User: The target is the bacterial protein MutT.

Target sequence: MVKKWPRVGVGVIVEREGKVLLGQRKGSHGEGTWALPGGHLEFGETVEECAKRELFEETGLIALSFSSGKWTSDIIGPEKHYITIFVTILDFEGVAQLREPHKCEGWDWFPWGALPAPLFPPFQSFILLMGREN

Starting minibinder sequence: QQLSVENLTADEVDYRFSYAIMAAQENKGDFSDETKKKLDADIKEYAAATKKLSDARAAGDEEGQREAVAELIKILERYEKHSGFSYYYYHNQ

All structures and outcomes here come from computation, not from experiment.

I need a binder at least as good as the starting design, our first parent. Does mutating glutamate 26 to alanine clear that bar?

Advisor: No, it is predicted to fall far short. Glu26, on the binder's first helix, rests against target Pro78. Alanine is probably too short to reach that loop, although the candidate cannot be placed reliably on the target.

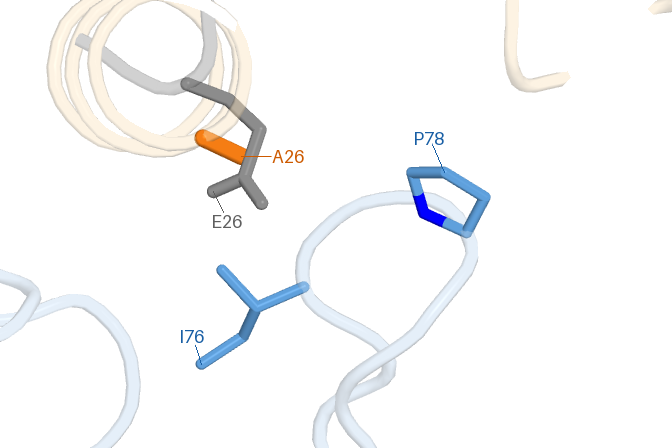
Glutamate 26 to alanine, with the old side chain in gray, the new one in orange, and target Ile76 and Pro78 in blue. Only one of the repeated predictions is pictured each time, with dashes for its possible hydrogen bonds; a bond that most other predictions lack is treated as absent in the text.

User: Would mutating tyrosine 90 to leucine improve on the parent?

Advisor: No, it is a predicted setback. Tyr90 lies in a binder loop and leans on target Ile76 and Gly77. No trustworthy pose emerges with leucine, which suggests that being hydrophobic is not enough here.

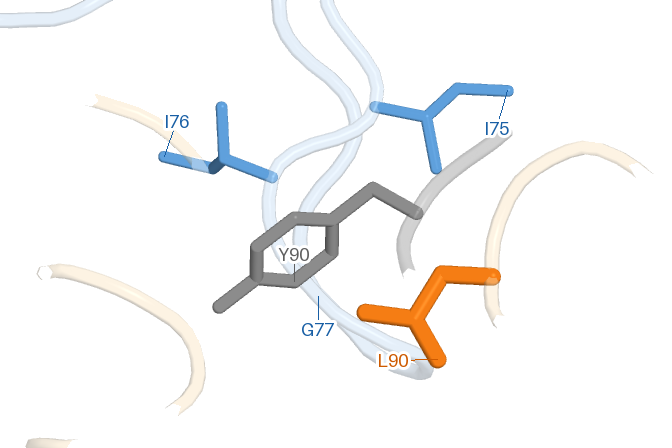
Tyrosine 90 to leucine, beside target Ile75, Ile76 and Gly77.

User: Does glutamine 25 to threonine weaken or strengthen the binder's grip?

Advisor: It weakens the predicted grip. From the first helix, Gln25 touches target Gly30 and hydrogen bonds to the backbone of target Glu31. Threonine is also polar but may be too short to make that bond; its placement is uncertain.

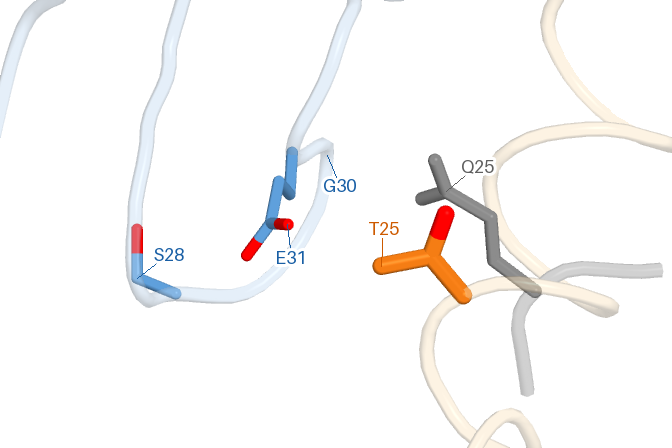
Glutamine 25 to threonine, with target Ser28, Gly30 and Glu31.

User: Is serine 18 to lysine likely to harm binding?

Advisor: Yes, the predicted harm is large. The small Ser18, on the first helix, sits against target Pro121. The candidate has no dependable pose, plausibly because a long, charged side chain cannot fit where the proteins come so close.

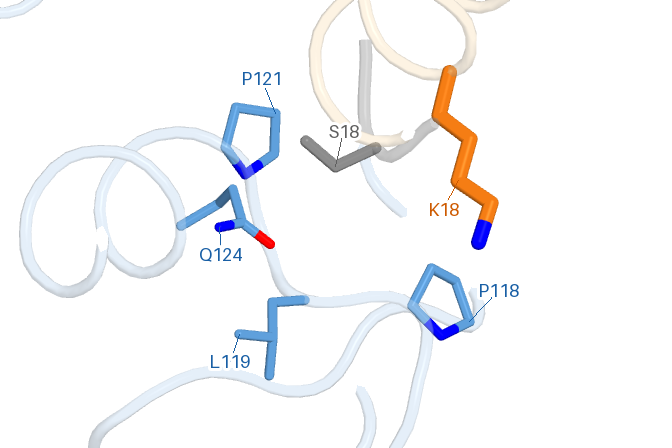
Serine 18 to lysine, near target Pro118, Pro121 and Gln124.

User: What is your verdict on glutamine 25 to alanine: a help, a hindrance or neither?

Advisor: A major hindrance in the predictions. Alanine has no side-chain amide to offer the backbone of target Glu31, and less surface for target Gly30. Those losses may explain the result, though the complex is too uncertain to confirm it.

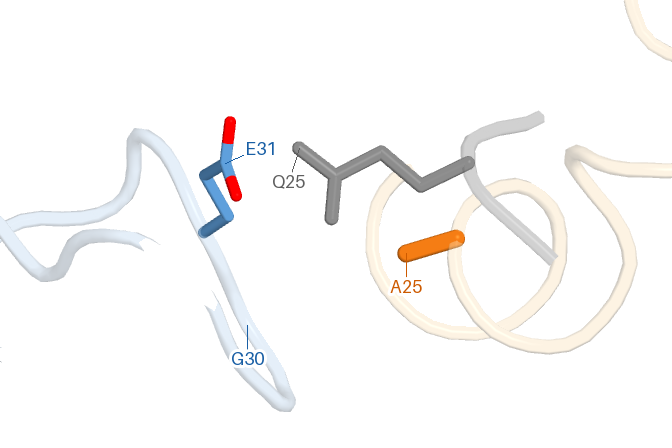
Glutamine 25 to alanine, facing target Gly30 and Glu31.

User: Should glutamine 25 to arginine be considered a downgrade from the parent?

Advisor: Yes, a steep predicted downgrade, again without a reliable pose. Arginine has both length and hydrogen bond donors, yet it loses as threonine and alanine do. The target loop at Gly30 and Glu31 seems to prefer a neutral amide of glutamine's size.

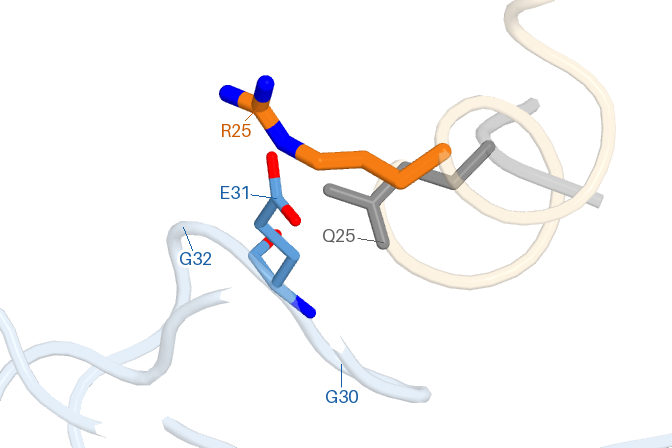
Glutamine 25 to arginine, alongside target Gly30, Glu31 and Gly32.

User: Is the candidate with aspartate 14 to glutamine at least as good as the parent?

Advisor: Yes, it is predicted to surpass it by far, and becomes the new parent. This first-helix position only grazes target Gln124 before and after, so its own contacts do not explain the gain. Elsewhere, binder Ile43 and Tyr46 gain contact with target Pro118. Glutamine favors helices more than aspartate does and removes a charge, either of which might help the binder settle.

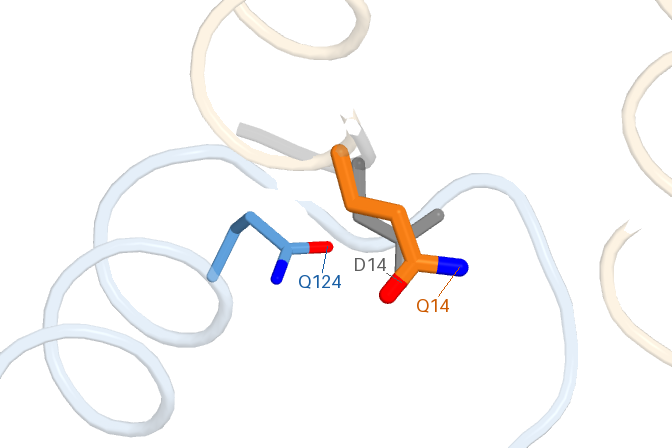
Aspartate 14 to glutamine, near target Gln124.

User: Would swapping this parent for the serine 18 to arginine candidate improve our hit?

Advisor: No, it is a severe predicted setback. Binder Ser18 now nestles against both Pro121 and Gln124 of the target. Like lysine, arginine yields no convincing pose, supporting the idea that this spot has no room for a long, positive side chain.

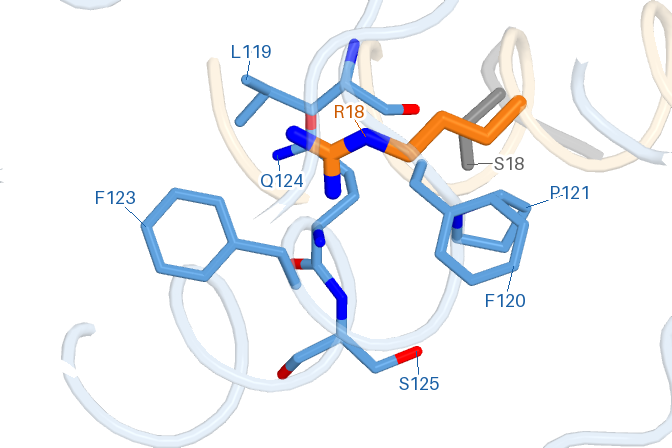
Serine 18 to arginine, with the candidate laid onto the parent's pose near target Phe120, Pro121 and Gln124.

User: Does alanine 47 to tryptophan loosen or tighten the grip?

Advisor: It loosens the modelled grip greatly. Ala47, on the binder's second helix, only brushes target Ala117. That light contact need not mean spare room: a bulky indole may force the surfaces apart, although no reliable pose shows this.

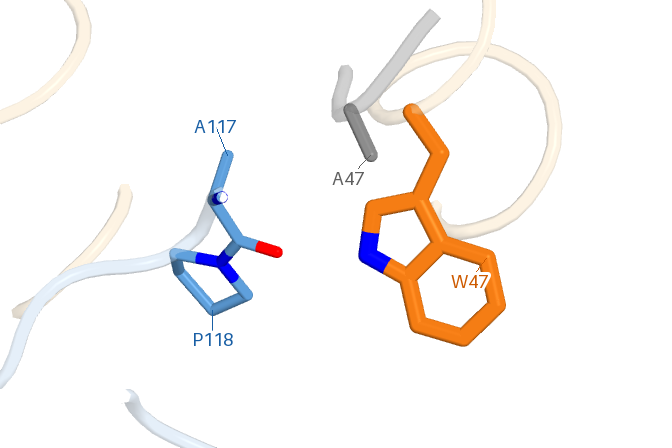
Alanine 47 to tryptophan, next to target Ala117 and Pro118.

User: Is tyrosine 19 to isoleucine likely to be harmful?

Advisor: No, it is predicted to be beneficial, and this candidate becomes the parent. On the first helix, Tyr19 hydrogen bonds to target Asp74 and also contacts target Ile76 and Pro121. Isoleucine keeps the nonpolar contacts and releases Asp74, which binder Tyr15 now touches and hydrogen bonds to. Binder Gln14 also settles against target Gln124. The smaller side chain may let its neighbors fit better.

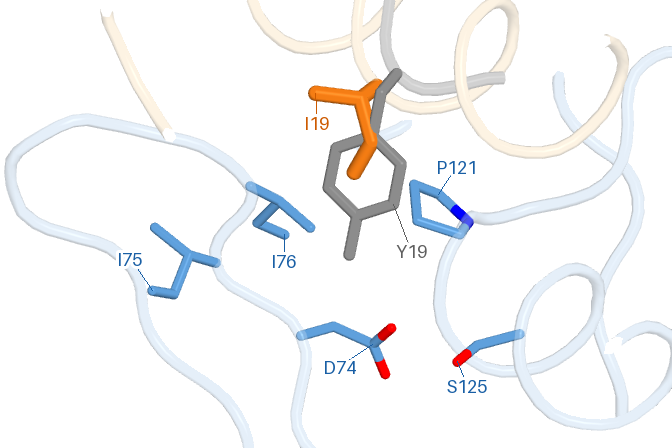
Tyrosine 19 to isoleucine, among target Asp74, Ile76 and Pro121.

User: Is threonine 9 to serine a help, a hindrance or neither?

Advisor: Neither, according to the predictions, so the parent stays. At this position early in the first helix, both residues lack any lasting target contact, so losing a methyl group probably matters little.

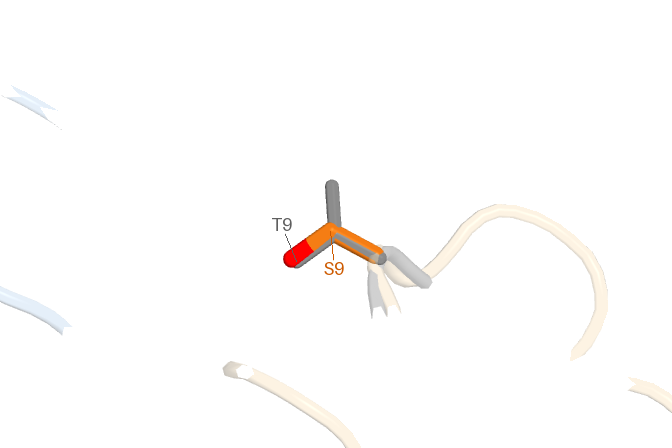
Threonine 9 to serine, with no target residue close enough to draw.

User: Would tyrosine 90 to phenylalanine count as a downgrade?

Advisor: No, it is essentially a lateral move in the predictions, and the parent keeps tyrosine. In this parent, Tyr90 touches target Pro78, whereas phenylalanine lies against target Ile75 and Gly77. Given the setback with leucine, the aromatic ring seems to matter more than the hydroxyl.

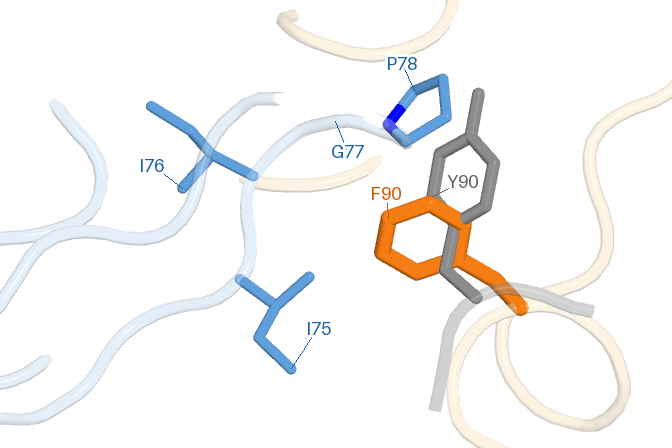
Tyrosine 90 to phenylalanine, along target Ile75 through Pro78.

User: Does isoleucine 19 to phenylalanine clear the bar set by the parent?

Advisor: No, it is predicted to fall short. Phenylalanine retains target Ile76 and Pro121 and also reaches target Asp74. However, binder Tyr15 loses its packing and hydrogen bond with Asp74, and binder Gln14 slips from target Gln124. As with tyrosine, a ring here appears to get in its neighbors' way.

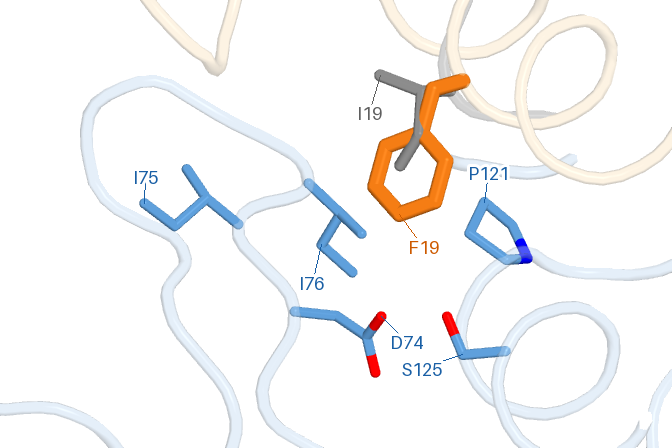
Isoleucine 19 to phenylalanine, with target Asp74, Ile76 and Pro121.

User: Would aspartate 11 to arginine give us a better binder?

Advisor: No, the predicted change is lateral, and it is not carried forward. Asp11, on the first helix, touches target Leu128. Arginine keeps that contact, adds target Ile127 and Gly131, and hydrogen bonds to the Ile127 backbone. The extra contacts bring no clear gain, perhaps because pinning down a flexible, charged side chain has a cost.

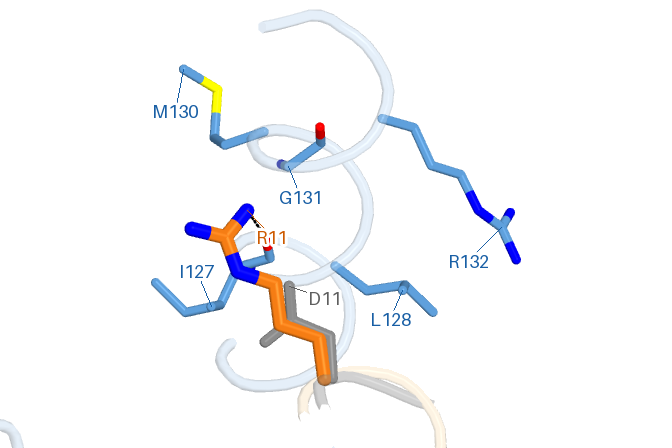
Aspartate 11 to arginine, beside target Ile127, Leu128 and Gly131.

User: Does tyrosine 46 to isoleucine weaken or strengthen the hold on the target?

Advisor: It sharply weakens the predicted hold. From the second helix, Tyr46 covers target Ala117 and Pro118. Isoleucine merely skims Ala117, and binder Ser18 also loses touch with target Gln124. Aromatic rings stack well on proline, which a shorter, branched side chain probably cannot reproduce.

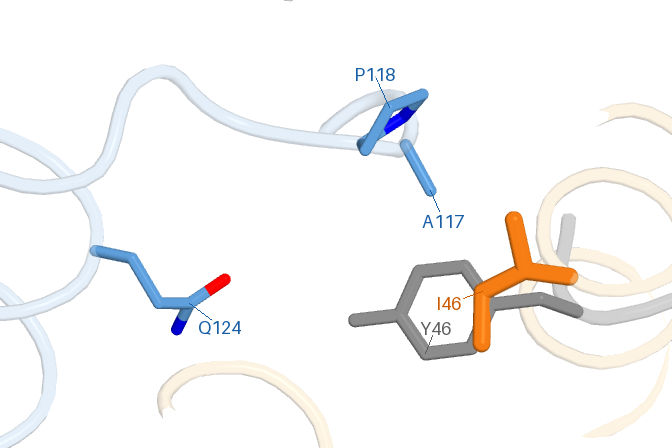
Tyrosine 46 to isoleucine, with target Ala117, Pro118 and Gln124.

User: Is aspartate 11 to leucine likely to hurt binding?

Advisor: No, it is expected to help, and this candidate is the new parent. Leucine keeps the contact with target Leu128, while binder Leu8 gains one with target Arg132. Since arginine also removes the negative charge without benefit, the gain plausibly comes from pairing Leu128 with a nonpolar partner.

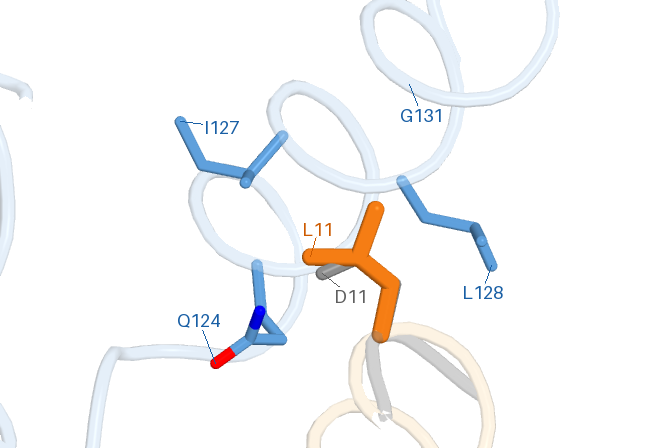
Aspartate 11 to leucine, near target Ile127, Leu128 and Gly131.

User: Does serine 54 to glutamine at least equal the parent?

Advisor: Yes, it is predicted to match it, so the parent is unchanged. Ser54, on the second helix, touches target Ala114 and hydrogen bonds to the backbone of target Gly113. Glutamine touches both but bonds to the backbone of target Leu115 instead, apparently an even trade.

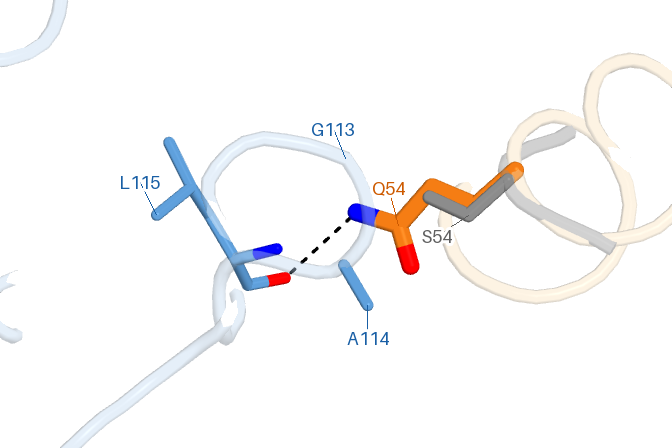
Serine 54 to glutamine, by target Gly113, Ala114 and Leu115.

User: Would switching to the isoleucine 21 to tyrosine candidate be an improvement?

Advisor: No, it is a sideways step in the predictions, and isoleucine stays. Both residues reach target Pro118 from the first helix, and tyrosine adds contact with target Thr33 and a hydrogen bond to the backbone of target Glu31. Binder Phe17 and Gln25 gain packing against Pro118 and Glu31, respectively. But binder Ile43 leaves Pro118 and binder Ala47 leaves target Ala117, which may cancel the gains.

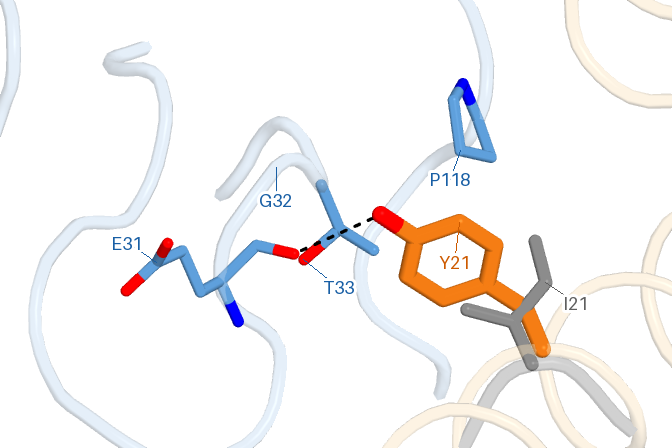
Isoleucine 21 to tyrosine, with target Glu31, Thr33 and Pro118.

User: What about glutamate 26 to valine: help, hindrance or neither?

Advisor: A large predicted hindrance. Valine loses target Pro78 and finds no stable partner. The binder shifts, parting its Leu8 from target Arg132 and its Tyr90 from target Ile75 and Ile76. Together with alanine, this suggests that the position needs glutamate's reach or its charge.

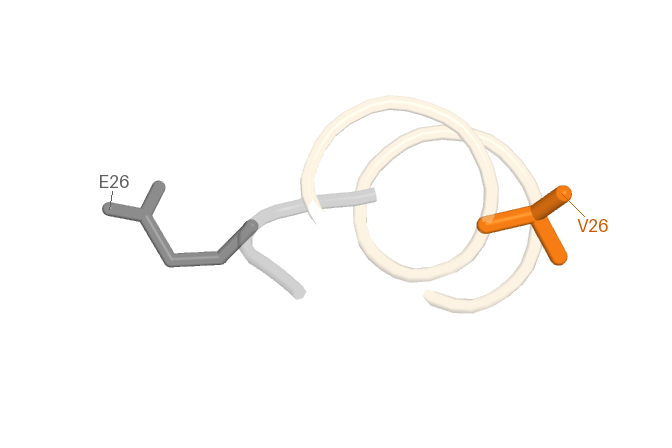
Glutamate 26 to valine, with the parent laid onto the new pose and no target residue near enough to draw.

User: Which design is best overall, and what does this target want from a binder?

Advisor: The best carries aspartate 14 to glutamine, tyrosine 19 to isoleucine and aspartate 11 to leucine. It is predicted to be far better than the start, with a confidently modelled interface.

Final sequence: QQLSVENLTALEVQYRFSIAIMAAQENKGDFSDETKKKLDADIKEYAAATKKLSDARAAGDEEGQREAVAELIKILERYEKHSGFSYYYYHNQ

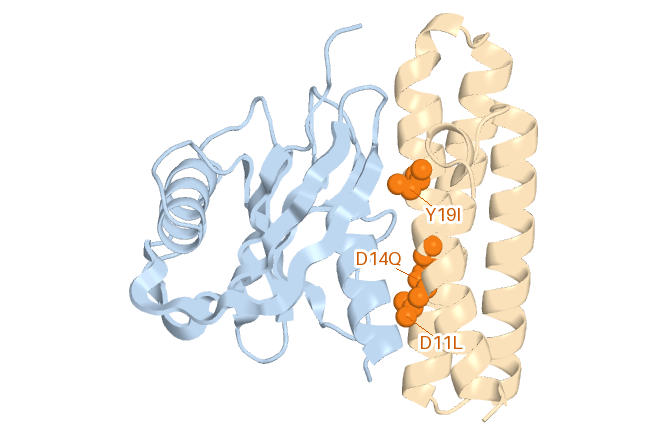
The whole final complex, with the target in pale blue, the binder in pale orange and the side chains that differ from the start as orange spheres.

Along the binder's first helix, the predictions favor a nonpolar leucine at 11 against target Leu128, glutamine at 14 beside target Gln124, and a small residue at 18 against target Pro121. They prefer isoleucine to a ring at 19, leaving target Asp74 to binder Tyr15. They also favor glutamine at 25 for the backbone of target Gly30 and Glu31, and glutamate at 26 against target Pro78. Binder Met22 packs among target Ile76, Phe120 and Pro121, and binder Glu12 forms a salt bridge with target Arg132, though no mutation tests either.

Beyond that helix, the predictions favor aromatic rings at binder position 46, over target Ala117 and Pro118, and at 90, along target Ile75 through Pro78. Binder positions 9, 21 and 54 tolerate the alternatives tried.

The mutations to avoid are long, positive residues at 18, tryptophan at 47, short nonpolar residues at 26, replacements for Gln25, and aliphatic residues in place of the rings at 46 and 90. Extra contacts alone do not ensure stronger predicted binding, so each side chain is best judged together with its effect on the rest of the interface.